A helix carrying an arginine and two glutamines, a tight turn between two strands, and a patch beside the N-terminus make up the surface that this antibody Fv covers on arsenate reductase from Rhodobacterales.

The target: MIIYGLKTCDTCRKAAKALPGAVLRDVREAAVPQPILRAAHQQFGAALVNTRSTTWRTIPEDSRGGDPLELIAQYPAVMKRPLIDAGGTFYLGWGKDVQAALL

The starting antibody: VH: QVQLQQSRAELARPGASVKMSCKASGYTEYDDYLQWVKQRPGQALEWIGYIDIYSGAAKNNQKFKDKATLTADKSSSTAYMQLSSLTSDDSAVYYCARREGVDMYWGQGTTLTVSS VL: DIVLTQSPAILSVTPGDSVSLSCRASQSVLVNLHWYQQRSHESPRLLITYADYLASGIPSRFSGNGSGTDFTLNINSVETEDFGMYFCQQSNKLPWTFGGGTKLEIK

Antibody residues take H: for the heavy chain or L: for the light, numbered sequentially along each, while target residues have no prefix. All structures and changes in binding here are computed predictions, not measurements. Each variant is built on the best design so far, the incumbent, and compared with it.

The first swap is H:Y33→H, in CDR-H1, where the tyrosine rests on A86 and G87 at the target's turn. The modelled interaction gets weaker. Histidine reaches the same residues, but its smaller, more polar ring probably covers them less well. H:D32 gains a hydrogen bond to the G87 backbone, while H:V102 leaves P33.

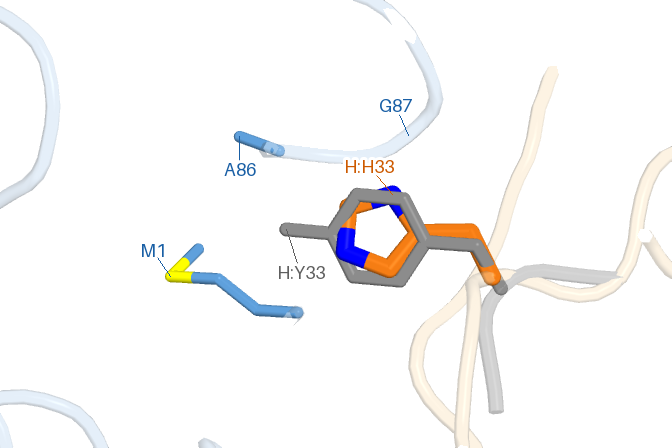
H:Y33→H beside M1, A86 and G87, with the old side chain gray, the new one orange and the target blue. In every panel, a dashed line is a polar contact in that particular model; only those that persist from model to model count as bonds in the text.

H:D32→E + H:R99→L changes an aspartate that grazes M1 and a CDR-H3 arginine salt-bridged to D85. The modelled interaction is far weaker, and the antibody cannot be placed reliably. Losing the charge pair is a plausible cause, though neither swap is tested alone.

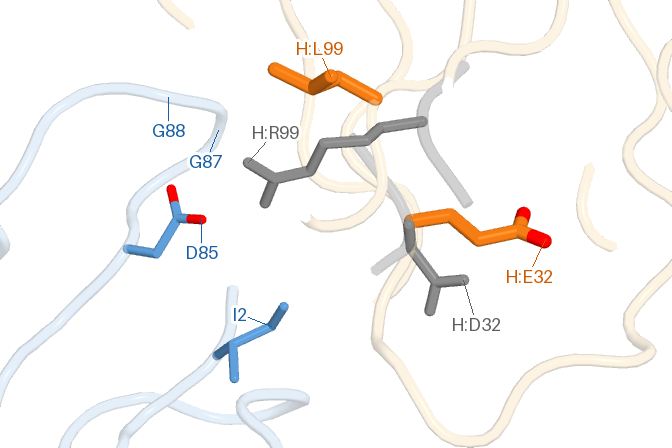
H:D32→E + H:R99→L near I2, D85, G87 and G88.

On the light chain, L:V31→I + L:Y53→N alters a valine lying against the helix at R38, A39 and Q42, and a tyrosine against P35. The pair weakens the modelled interaction. Both new residues keep those partners, so the contacts leave the drop unexplained.

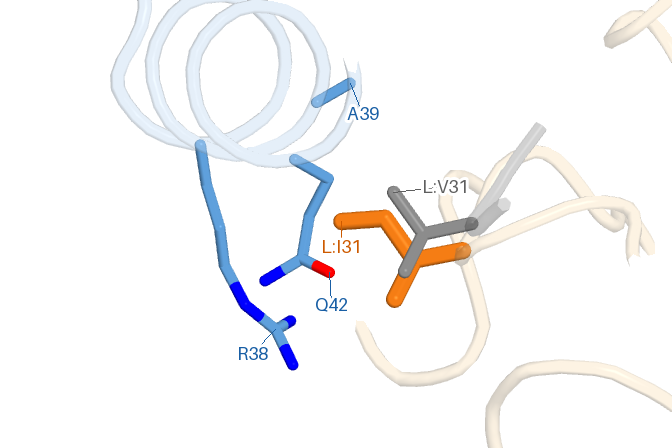
L:V31→I against R38, A39 and Q42.

H:Y33→N returns to the tyrosine over A86 and G87. This time the modelled interaction gets much weaker. Asparagine only skims the turn, and the contacts of H:S55 with P20 and H:V102 with P33 disappear. Together with the histidine result, this suggests that the turn favors a broad ring.

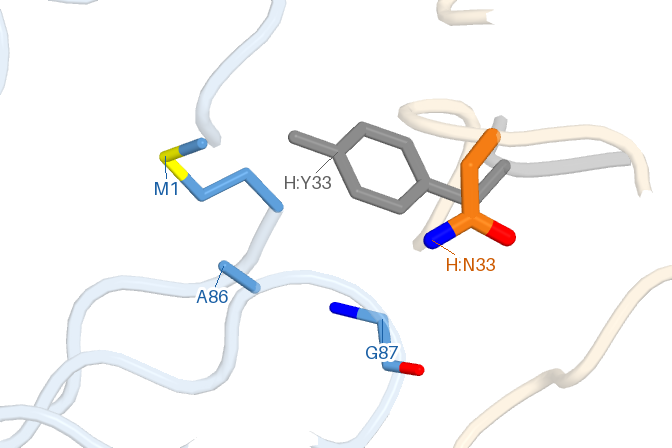
H:Y33→N with M1, A86 and G87.

L:Y50→R + L:Y53→K replaces two CDR-L2 tyrosines. The first nestles among P35, I36, A39 and F90 and makes a backbone hydrogen bond with R38, and the second leans on P35. The result is a far weaker modelled interaction, with no dependable pose. Flexible cations are probably poor substitutes for rings on a largely nonpolar patch beside the positive R38.

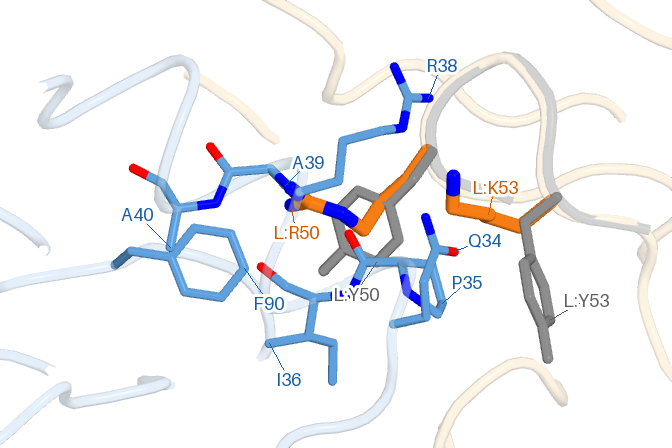
L:Y50→R + L:Y53→K laid onto the earlier pose, around P35, I36, R38, A39 and F90.

In L:V31→E + L:Y53→V, the swaps again fall on the valine against R38, A39 and Q42 and the tyrosine on P35. The modelled interaction weakens sharply, leaving the binding geometry uncertain. Burying a carboxylate against the helix could be costly, as could removing the ring from the proline.

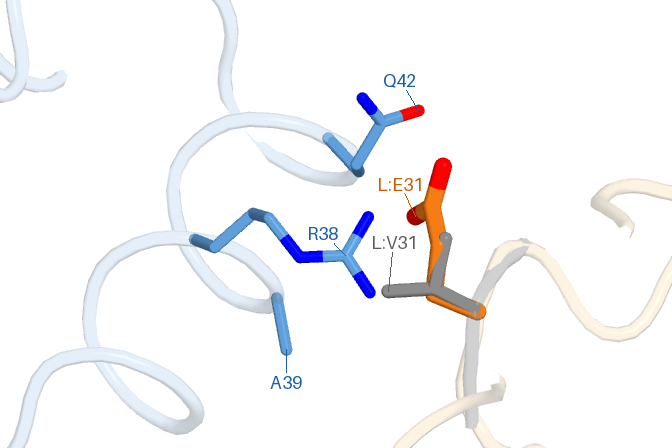
L:V31→E superimposed on the earlier pose, by R38, A39 and Q42.

H:K59→I + L:D52→K changes a lysine that brushes A101 and an aspartate salt-bridged to R38. A much weaker modelled interaction follows, without a trustworthy structure. The likelier culprit is the charge reversal, which would set lysine opposite arginine, but the two effects cannot be separated.

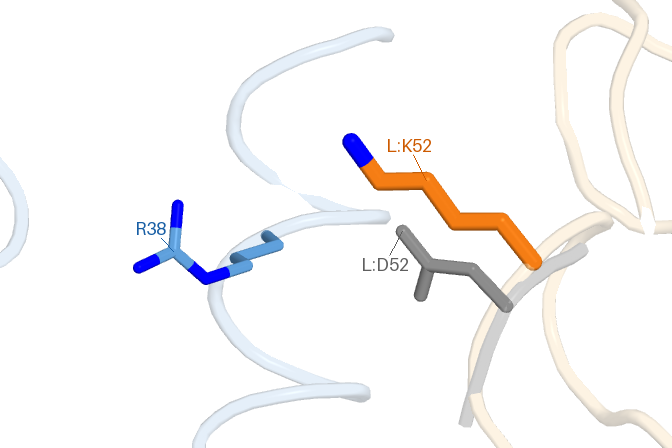
L:D52→K next to R38.

Next comes L:V31→I alone, at the CDR-L1 valine touching R38, A39 and Q42. The modelled interaction gets stronger, and this variant becomes the incumbent. Isoleucine has the same neighbors, and its extra carbon may fill the space more snugly. That also points to L:Y53→N as the liability in the earlier pairing.

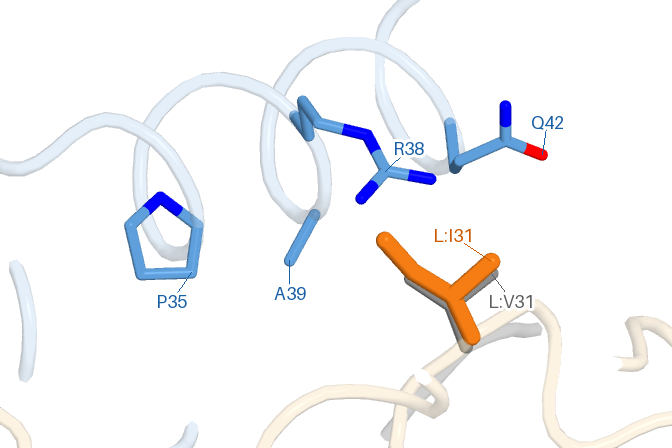
L:V31→I among P35, R38, A39 and Q42.

H:Y30→D + L:Y50→D puts aspartates in place of a tyrosine on V23 and the tyrosine among P35, I36, A39 and F90. The modelled interaction becomes far weaker, and no clear pose emerges. Short, charged side chains presumably cannot supply the nonpolar surface that these rings offer.

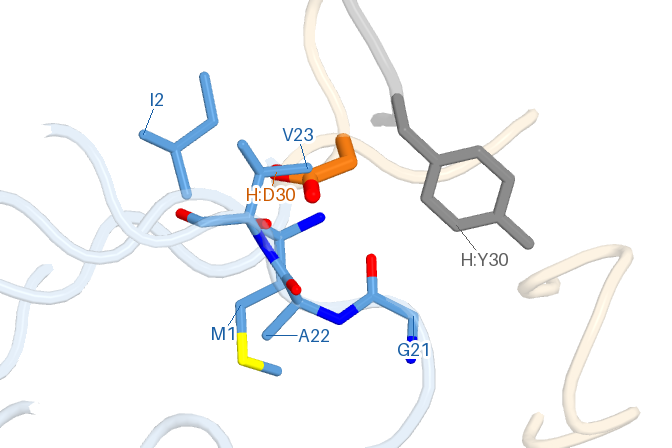
H:Y30→D laid onto the earlier pose, near M1, I2, G21, A22 and V23.

H:Y30→F removes just the hydroxyl from the tyrosine on V23. The modelled interaction is essentially unchanged, so the incumbent stays. Phenylalanine makes only a glancing contact with G21, which suggests that neither the hydroxyl nor the V23 contact matters much in this design.

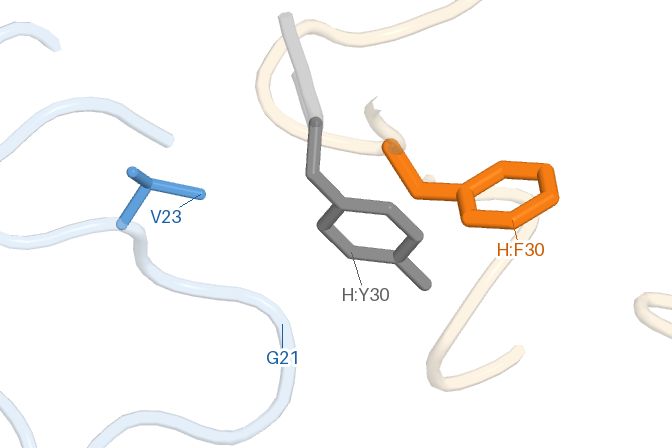
H:Y30→F beside G21 and V23.

H:Y33→G + L:Y53→F changes the tyrosine now covering M1, A86 and G87, along with the one on P35. Here the modelled interaction weakens greatly. Phenylalanine still meets P35, but glycine hardly reaches M1, and H:D32 ends up near the like-charged D85. Uncovering the turn is the probable cause, in line with the other H:Y33 swaps.

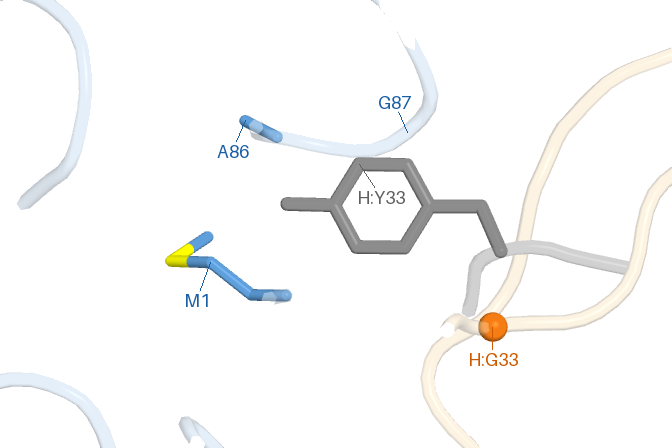
H:Y33→G by M1, A86 and G87.

H:Y54→G + L:N92→R swaps a CDR-H2 tyrosine lying on P20 and G21 and a CDR-L3 asparagine with no consistent target contact. The modelled interaction strengthens, and both swaps join L:I31 in the new incumbent. L:R92 rests against Q43, while H:G54 has no regular partner. Elsewhere, H:Y50 hydrogen-bonds to the A86 backbone, H:E29 presses against R25, and H:V102 loses I36. The gain could come from arginine's reach, from CDR-H2 settling differently without the ring, or from both.

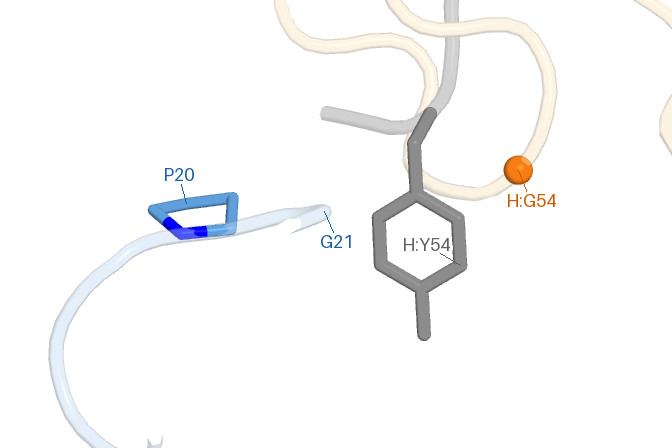
H:Y54→G near P20 and G21.

H:D32→V replaces an aspartate that now sits against I2. The modelled interaction comes out weaker. Valine just grazes G21, and the antibody shifts, gaining hydrogen bonds to the G21 and A101 backbones but losing the salt bridge from H:E29 to R25 and the contact of H:Y30 with I2. The aspartate may help hold CDR-H1 in position.

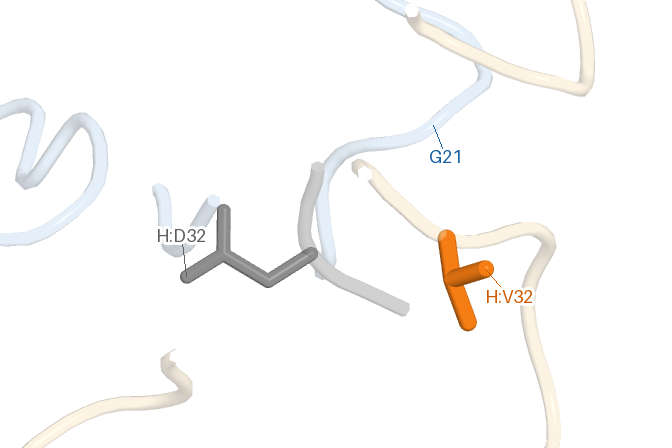
H:D32→V beside G21, with the old binder laid onto the new pose.

With H:Y30→E + L:I31→S, the changes are to a tyrosine now on I2 and R25 and the isoleucine on R38, A39 and Q42. They leave the modelled interaction much weaker. In a shifted pose, glutamate finds no lasting contact, serine hydrogen-bonds to Q42, and H:Y50 lets go of the turn. New polar bonds apparently fail to repay the lost packing.

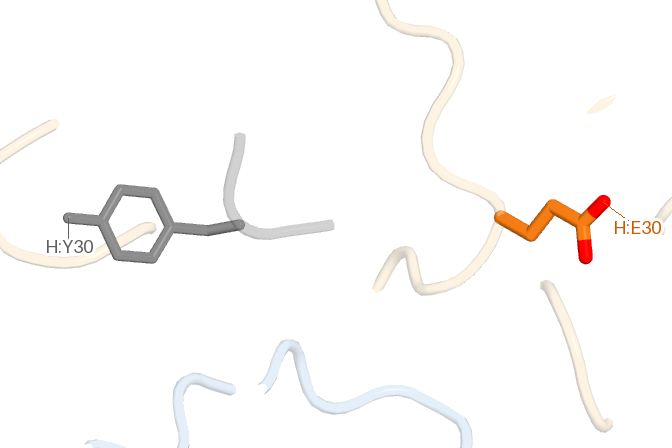
H:Y30→E with the old binder laid onto the new pose and no target residue near enough to draw.

L:Y50→S + L:D52→T exchanges the ring among P35, I36, A39 and F90 and the aspartate paired with R38. The modelled interaction is far weaker, and the antibody's placement is unresolved. Small, neutral side chains probably replace neither the ring's coverage nor the salt bridge.

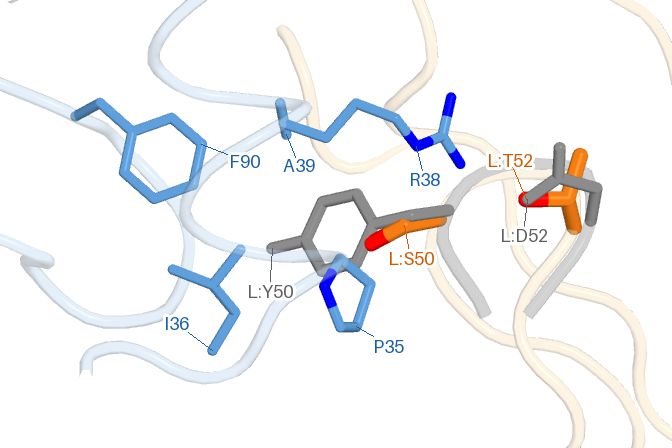
L:Y50→S + L:D52→T superimposed on the earlier pose, with P35, I36, R38, A39 and F90.

H:Y30→T + L:I31→L revisits the tyrosine on I2 and R25 and the isoleucine on R38, A39 and Q42. The modelled interaction weakens steeply. Leucine keeps the helix contacts, but threonine has no stable hold on the target, and despite some new contacts elsewhere, H:Y50 loses A86 and G87 and L:W96 loses G88. The missing ring is a reasonable suspect, although leucine's different branching may contribute.

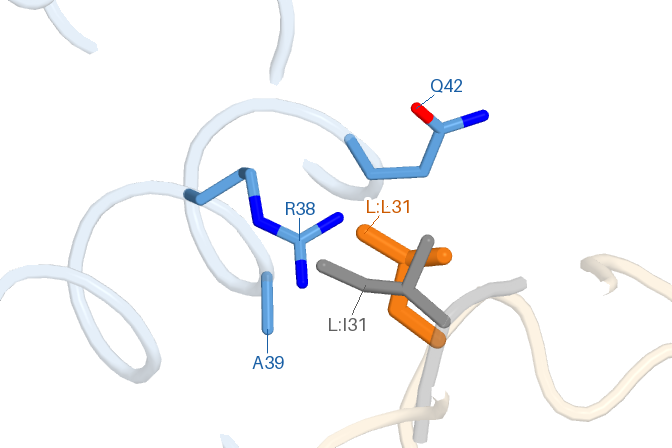
L:I31→L against R38, A39 and Q42.

The best design overall carries H:Y54→G + L:V31→I + L:N92→R. Its interface is confidently predicted, and its modelled interaction is far stronger than the starting antibody's.

Its sequence: VH: QVQLQQSRAELARPGASVKMSCKASGYTEYDDYLQWVKQRPGQALEWIGYIDIGSGAAKNNQKFKDKATLTADKSSSTAYMQLSSLTSDDSAVYYCARREGVDMYWGQGTTLTVSS VL: DIVLTQSPAILSVTPGDSVSLSCRASQSVLINLHWYQQRSHESPRLLITYADYLASGIPSRFSGNGSGTDFTLNINSVETEDFGMYFCQQSRKLPWTFGGGTKLEIK

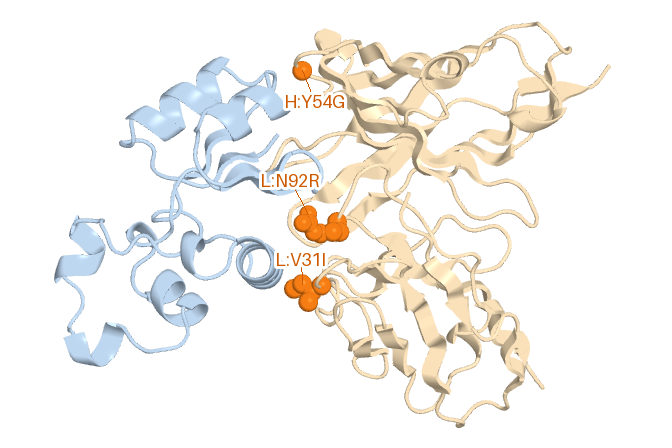
The final complex, with the target pale blue, the antibody pale orange and the side chains changed from the start as orange spheres.

Along the target's helix, the predictions favor close nonpolar packing with a matched charge alongside. Isoleucine at L:31 is the one gain traced to a single swap. Paired swaps suggest keeping rings at L:50 and L:53 around P35, and an acid at L:52 facing R38.

At the turn, they favor tyrosine at H:33, where both smaller residues tried alone fare worse, and probably arginine at H:99 opposite D85. Near I2 and R25, they prefer aspartate to valine at H:32 and appear to want a ring at H:30. Glycine at H:54 and arginine at L:92 are supported only as a pair. The changes to avoid, by these predictions, are trading the rings at H:30, H:33, L:50 or L:53 for small or charged side chains, making L:31 polar, and breaking the salt bridges to R25, R38 or D85.